Q: What chemical problem does this site pose for a binder?

A: The target, a T6SS immunity protein Tdi1 domain-containing protein from Sphingomonas sp., mixes exposed hydrophobic side chains with acidic and neutral polar ones. A binder has to cover the greasy parts without stranding the polar groups. Every structure and binding effect described here is computed, not measured.

Q: The target sequence is: MLSKAARNFLSAYKPDEAYRPFTAKDRKRLGRRIPKVMREILERDGWASYNDQTIWSCDPDDWEEAARPWLPDDAKACDVLLRSSFGDLIAWDGDRFWLVMPHDQARIGQTSDPDWLFSSTLRQDDFHFNDELPGETTAAREKCGPLKWNEMYNFAPALALGGKRSDAEIAKEDARVALSLLSQMAPIQSVDA

The starting design, a 63-residue minibinder, is: MSERERLRREVEEEARRLFERHGPEHNPRFFVVIVLRRRGLPAFSGLSEEVFEALDAYRRSNA

Folding the sequences together gives this model.
């Protein structure tokens, strides 16, 4: 039986085919590092993309190295739960969730409540997590082809280096390499209370 | 009123509306960033700093 928060998330996000099963070994390795709502979703869908690859569930161990520069220097953890097709991240730093926006060289502090995150925050349009976001993903996929679990769409030239969202070429790249390189292009700004 | 000032006021009003509707646990600046991104504008700029300050003042006046 799914929690209310999991049902609310799944009302906006339709799973694609799993790209990897969520195994007993994964469950044991990750334990309470991932919130209950996320475990419920993984048990149901496996490691999957949603809304025609607009967002992806992420194994935190696969993404830690690439994501760590995007979190505050004093972060006690770096657990990426979700990412978008364009490399936005939802990550836990040990204290709160962050929305990482790599093309804006920014991170935005979010709730520390995973149920609120999944039932309310992730349903907003700005992170490409609702039904209206597939248009950008759809256009990129038509141009560059579909993503594998470790790929993202990126802008050429990078927006941090003067590229414009309206004019930039879209390229398909290794996501963890792209995230690491983007983190080095300009200072990362925090929006925090 | 200049086009720049009109834009600033539009962003501020949209962000305030989102904050009032959805955001008791969020920094109102979160909604400024949302509005800017929807418009294809930089999240951090002179424009965004002006709007951040206006939203902080609004919150203080209505606290």
């Amino acid at each position: 039986m799914l929690s209310k928060a999991a049902r609310n998330f799944l009302s906006a996000y339709k799973p694609d085919e799993a790209y990897r099963p969520f195994t007993a070994k994964d469950r044991k390795r990750l334990g309470r590092r991932i919130p209950k709502v996320m475990r419920e979703i993984l048990e149901r869908d496996g490691w999957a993309s949603y809304n025609d690859q607009t967002i992806w569930s992420c194994d935190p161990d696969d993404w830690e190295e690439a994501a760590r520069p995007w979190l505050p220097d004093d972060a006690k953890a770096c657990d990426v739960l979700l990412r978008s097709s364009f490399g936005d991240l939802i990550a836990w730093d040990g204290d709160r969730f962050w929305l990482v926006m790599p093309h804006d060289q920014a991170r935005i502090g979010q709730t520390s409540d995973p149920d609120w995150l999944f039932s309310s925050t992730l349903r907003q349009d700005d992170f490409h997590f609702n039904d209206e976001l597939p248009g950008e993903t759809t256009a990129a996929r038509e141009k560059c082809g579909p993503l594998k679990w470790n790929e993202m769409y990126n802008f050429a030239p990078a927006l941090a280096l003067g590229g414009k969202r309206s004019d930039a070429e879209i390229a398909k790249e290794d996501a963890r390499v792209a995230l690491s390189l983007l983190s080095q292009m300009a200072p990362i700004q925090s929006v925090d209370a | 009123m200049s086009e720049r000032e009109r834009l600033r006021r539009e962003v501020e009003e949209e962000a305030r509306r989102l904050f009032e509707r959805h955001g008791p646990e969020h920094n109102p600046r979160f909604f400024v960033v949302i509005v800017l991104r929807r418009r294809g504008l930089p999240a951090f700029s002179g424009l965004s700093e002006e709007v951040f300050e206006a939203l902080d003042a609004y919150r203080r006046s209505n606290a």

What happens when the binder's Arg37, in helix 2, goes to Gln?

A: The replacement is predicted to be deleterious. Neither design has a reliably modelled placement on the target, so contacts cannot explain why. The starting design remains the parent sequence, the best so far, on which each round builds.

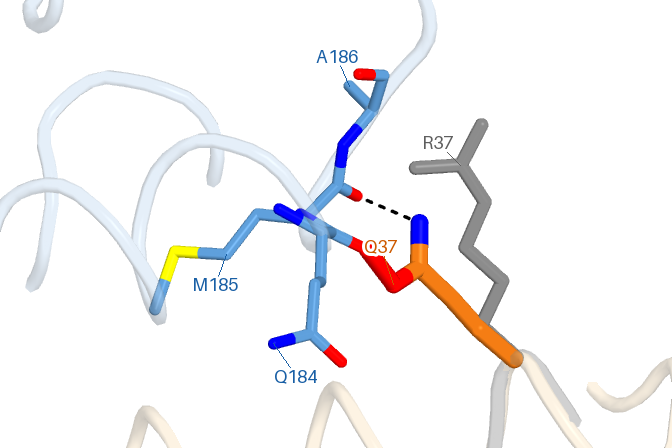
Arg37 to Gln near target Gln184, Met185 and Ala186, with the old binder laid onto the new pose; in the close-ups, old side chains are gray, new ones orange and target residues blue. Here and below, any dashes link polar atoms that lie close in one sampled model; only those that persist from model to model count as bonds in the text.

Q: And the binder's His26 to Gln, in a loop?

A: It is predicted to be neutral. The placement stays uncertain, and His26 is retained.

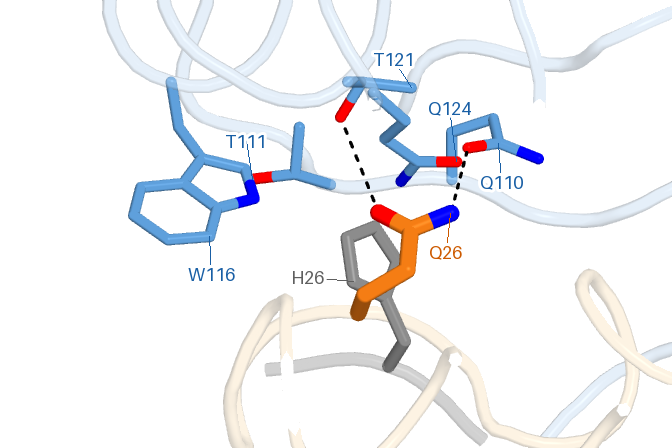
His26 to Gln, with target Gln110, Thr111, Trp116, Thr121 and Gln124.

Q: What about Phe44 to Met, in another binder loop?

A: This is expected to enhance affinity. A credible pose emerges, with Met44 resting against the target's Ala106, Gln189 and Val191. A flexible hydrophobic chain may fit there more easily than a rigid ring. Met44 enters the parent sequence.

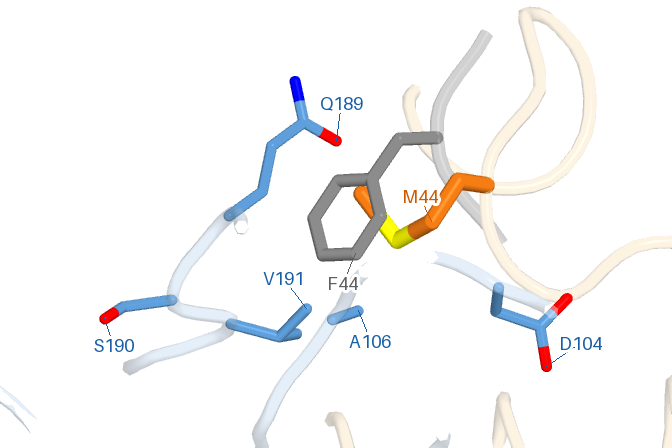
Phe44 to Met, with target Ala106, Gln189 and Val191.

Q: How does its neighbor Ala43 fare as Val?

A: The design ranks higher, and Val43 is carried forward. Ala43 touches the target's Asp104 and hydrogen-bonds to it through the backbone. Val43 loses that bond but keeps the touch and reaches target Met101. The added hydrophobic contact plausibly outweighs losses elsewhere, at target Trp116, Leu99 and Val191.

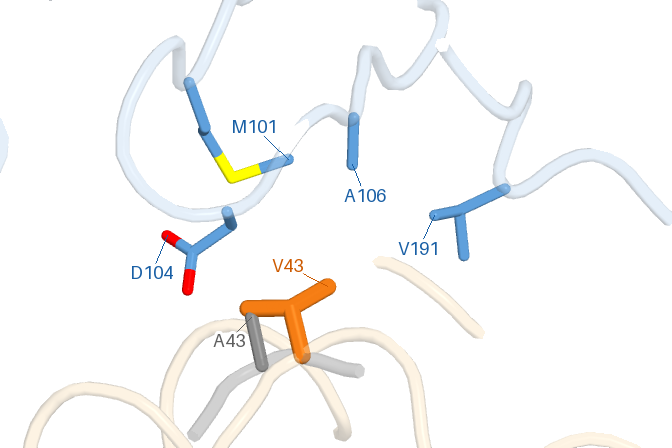
Ala43 to Val, with target Met101 and Asp104.

Q: What does Ile34 to Leu do in the binder's helix 2?

A: It is predicted to be tolerated, without gain, so Ile34 stays. Ile lies against the target's Asp126 and Phe127, Leu against Phe127 alone. Either isomer seems able to cover the ring.

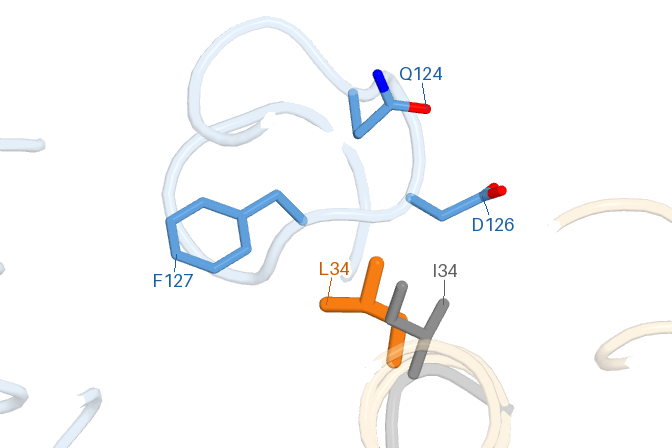
Ile34 to Leu, with target Asp126 and Phe127.

Q: And His22 to Tyr, in the binder's helix 1?

A: Predicted affinity is about unchanged, and His22 stays. His only grazes the target's Gln124 and Asp126, while the larger Tyr leans on Trp116 and Gln124. Binder Ile34 loses its contact with Asp126, perhaps offsetting the gain.

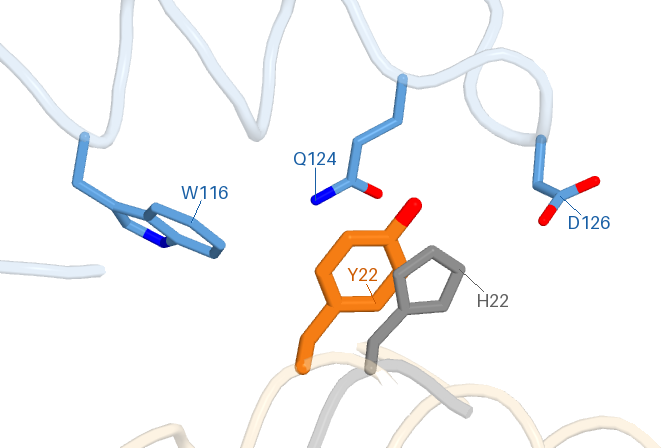
His22 to Tyr, with target Trp116, Gln124 and Asp126.

Q: What comes of Phe52 to Val, in the binder's helix 3?

A: It is predicted to be severely damaging and is discarded. Phe52 sits against the target's Val191; with Val, the binder has no dependable pose. The shorter side chain may fail to reach the target or to support the binder's fold.

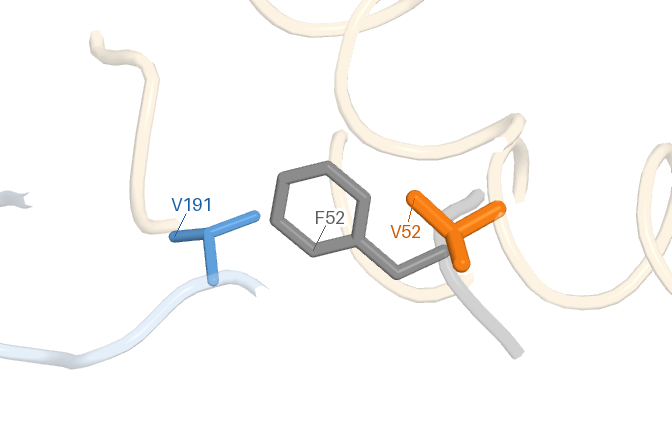
Phe52 to Val, with target Val191.

Q: How about the binder's Arg37 to Asn?

A: That is expected to reduce affinity sharply, so Arg37 stays. In the parent sequence it forms a salt bridge with the target's Asp88 and lies along Met101. With Asn, the placement becomes uncertain. Both Asn and the earlier Gln are shorter and uncharged, suggesting that reach and positive charge matter.

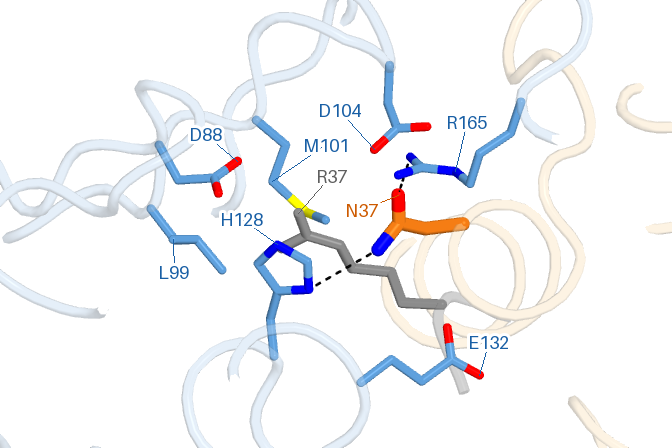
Arg37 to Asn, with target Asp88, Met101 and Asp104.

Q: What if the binder's Phe52 goes to Leu?

A: The design ranks far lower and is dropped. The pose, with its contact to target Val191, is no longer trustworthy. Leu is hydrophobic and longer than Val, so the ring's size or flat shape probably counts.

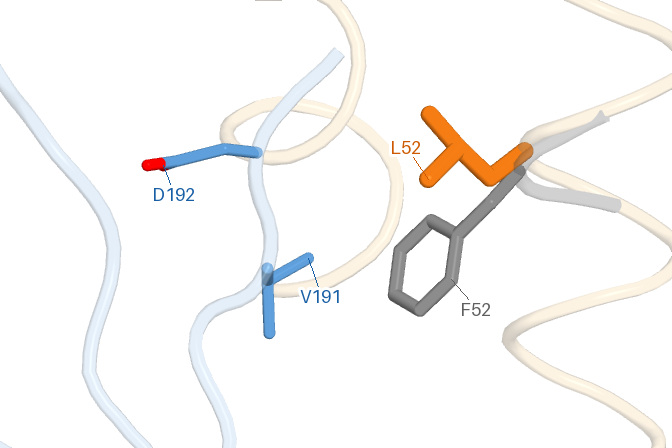
Phe52 to Leu near target Val191 and Asp192, with the variant laid onto the earlier design's pose.

Q: And Arg29 to Tyr, in the binder's helix 2?

A: The prediction is strongly deleterious, and Arg29 is kept. It stretches along the target's last residues, Val191, Asp192 and Ala193, whereas Tyr leaves the binder without a settled placement. A flexible, positive chain may suit this acidic end better than a stiff ring.

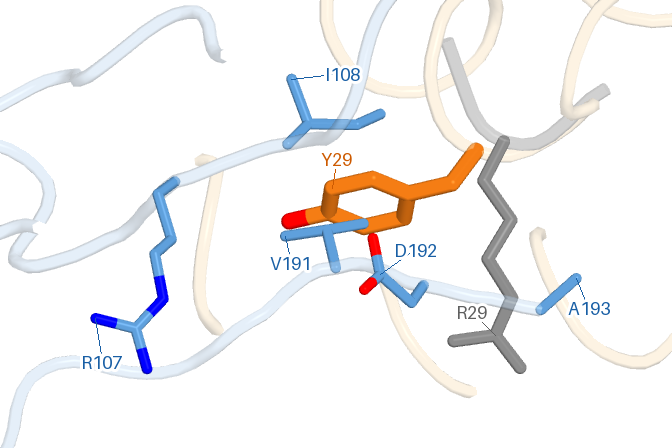
Arg29 to Tyr near target Val191, Asp192 and Ala193, with the variant laid onto the earlier design's pose.

Q: What follows from combining His26 to Glu, Phe30 to Leu and Arg38 to Lys in the binder?

A: Together they are predicted to be beneficial, and all join the parent sequence. His26 touches and hydrogen-bonds to the target's Trp116; Glu26 instead meets Gln110 and Thr111, bonding to the Thr111 backbone and to Thr121. In helix 2, Leu30 keeps Phe's contacts with target Ile108, Gln110 and Phe127 but releases Thr121. Lys38 gives up Arg's salt bridge to target Asp126 and just brushes His128.

Binder Glu25 and Asn27 also gain hydrogen bonds, to target Thr111 and Gly109 respectively, and Glu25 touches Trp116. Better polar pairing along this loop may explain the gain, but no replacement is isolated.

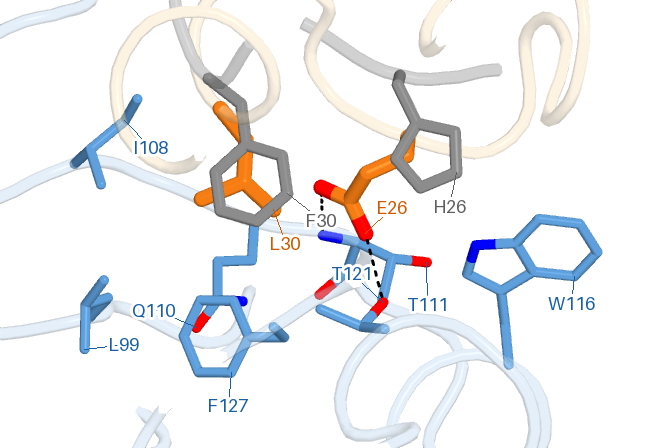
Phe30 to Leu and His26 to Glu, with target Ile108, Gln110, Thr111, Trp116, Thr121 and Phe127.

Q: What about the binder's Arg29 to Glu, Val43 to Pro and Met44 to Phe together?

A: This set ranks much lower and is not kept. No reliable pose remains to preserve Arg29's hydrogen bond to the target's Val191 backbone, Val43's contacts with Met101 and Asp104, or Met44's with Ala106 and Gln189. Glu could repel target Asp192, Pro restricts the loop, and Phe undoes an earlier gain; any could contribute.

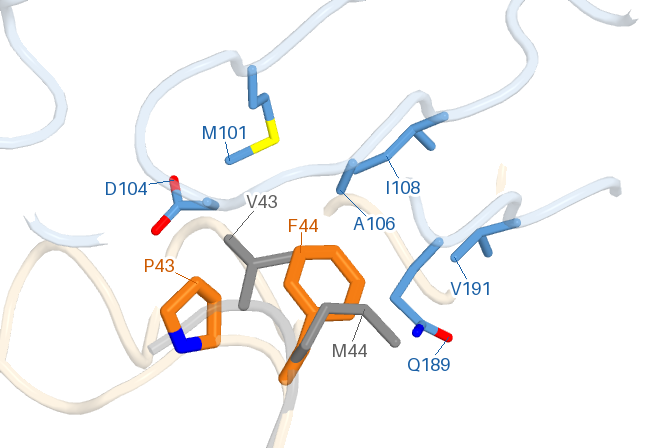
Met44 to Phe and Val43 to Pro, with target Met101, Asp104, Ala106 and Gln189.

Q: And His22 to Tyr, Glu26 to Gln and Ile34 to Leu in the binder?

A: The combination is predicted to be neutral, leaving the parent sequence as it is. Tyr22 trades His's hydrogen bond to target Asp126 for contact with Trp116 and Gln124. Gln26 touches Trp116 but lacks Glu's bonds to Thr111 and Thr121, and Leu34 keeps Phe127 but not Asp126. Binder Glu25 loses its contacts with target Thr111 and Trp116, yet escapes the like charge of Asp113. Gains and losses may cancel.

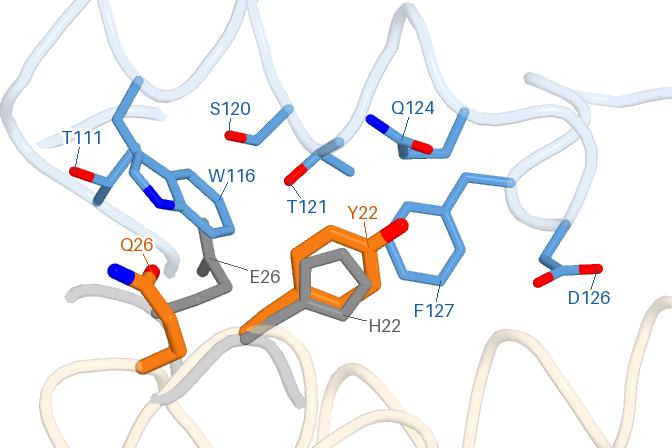
Glu26 to Gln and His22 to Tyr, with target Thr111, Trp116, Thr121, Gln124 and Asp126.

Q: What does the binder's His22 to Tyr do alone in this parent sequence?

A: Again the design ranks about level, and His22 remains. Tyr exchanges the bond to target Asp126 for contact with Gln124. Binder Lys38 gains a salt bridge to Asp126 as Arg21 loses one. Binder Glu26 gains a bond to target Trp116 and contact with Thr121 but leaves Gln110, while Glu25 loses its bond to Thr111. The interface seems rearranged more than improved.

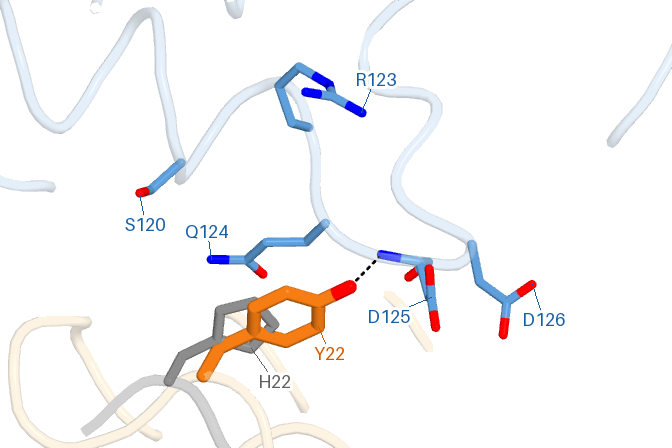
His22 to Tyr, with target Gln124 and Asp126.

Q: How does the binder's Phe52 to Gln fare?

A: It is expected to reduce affinity, so Phe52 stays. Gln makes no lasting contact with the target, giving up Val191. Binder Glu26 and Arg29 pick up contacts with target Thr121 and Ile108, respectively, but binder Glu14 comes near the like-charged Asp126. As with Val and Leu, losing the ring is the likely cost.

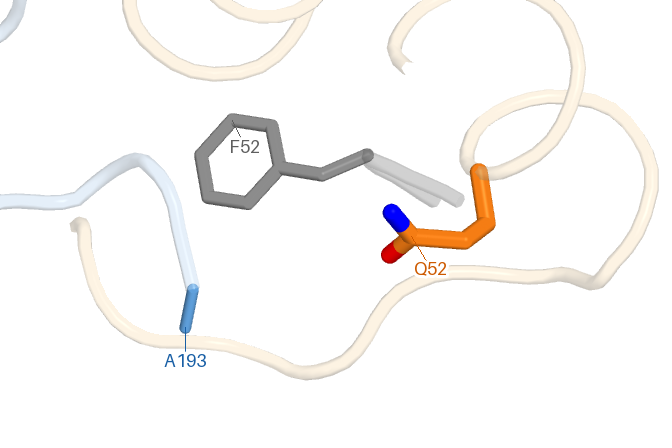
Phe52 to Gln near target Ala193, with the old binder laid onto the new pose.

Q: What about His22 to Tyr, Ile34 to Leu and Arg59 to Ala in the binder?

A: The set is predicted to be advantageous and is carried forward. Tyr22 leaves target Asp126, touches Gln124 and makes a backbone hydrogen bond with Trp116. Leu34 shifts from Asp126 to Gln124 while keeping Phe127. Position 59, in helix 3, has no stable target contact as Arg or Ala.

Binder Phe31 and Val33 gain contacts with target Gln124 and Val191, respectively. Binder Arg21 loses its salt bridge to Asp126, and Glu25 moves away from Asp113. Closer packing may help, but Tyr22 and Leu34 are each neutral alone in earlier rounds and Ala59 is never isolated, so credit belongs to the combination.

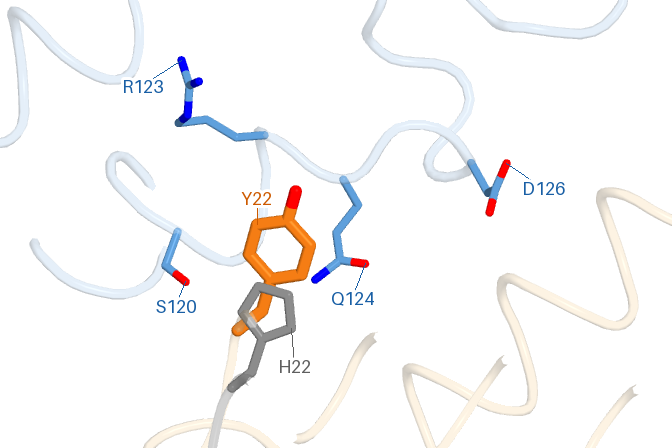
His22 to Tyr, with target Ser120, Arg123, Gln124 and Asp126.

Q: Which design is best overall?

A: That last one, which ranks far higher than the start and has a confidently predicted interface. Its sequence is: MSERERLRREVEEEARRLFERYGPEENPRLFVVLVLRKRGLPVMSGLSEEVFEALDAYARSNA

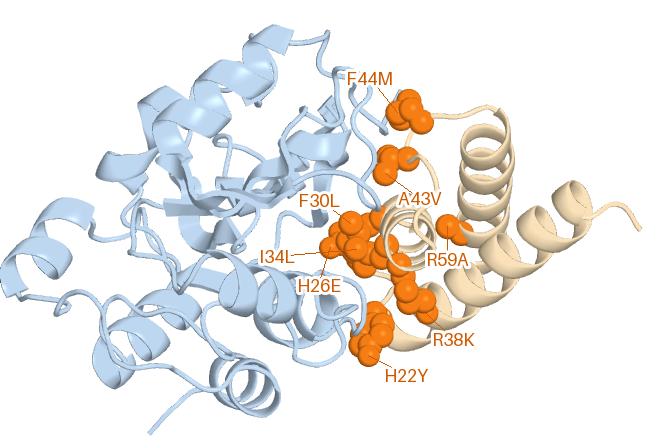
The whole final complex, with the target pale blue, the binder pale orange and side chains that differ from the start as orange spheres.

Q: What does this target want from a binder?

A: The predictions favor hydrophobic cover flanked by polar anchors. The best-supported binder choices are a long, positive Arg37, which finally bridges target Asp88 and Asp104; Arg29 and aromatic Phe52 at target Val191; and Val43 and flexible Met44 by target Asp104 and Gln189.

Less certain, because they arrive in groups, are Glu26 bonding to target Thr111 and Thr121, Leu30 and Leu34 covering Ile108 and Phe127, Tyr22 beside Gln124, and Lys38, which ends up paired with Asp126.

The predictions disfavor shorter, neutral amides at binder position 37, Tyr at 29, a return to Phe at 44, and exchanging the ring at 52 for Val, Leu or Gln.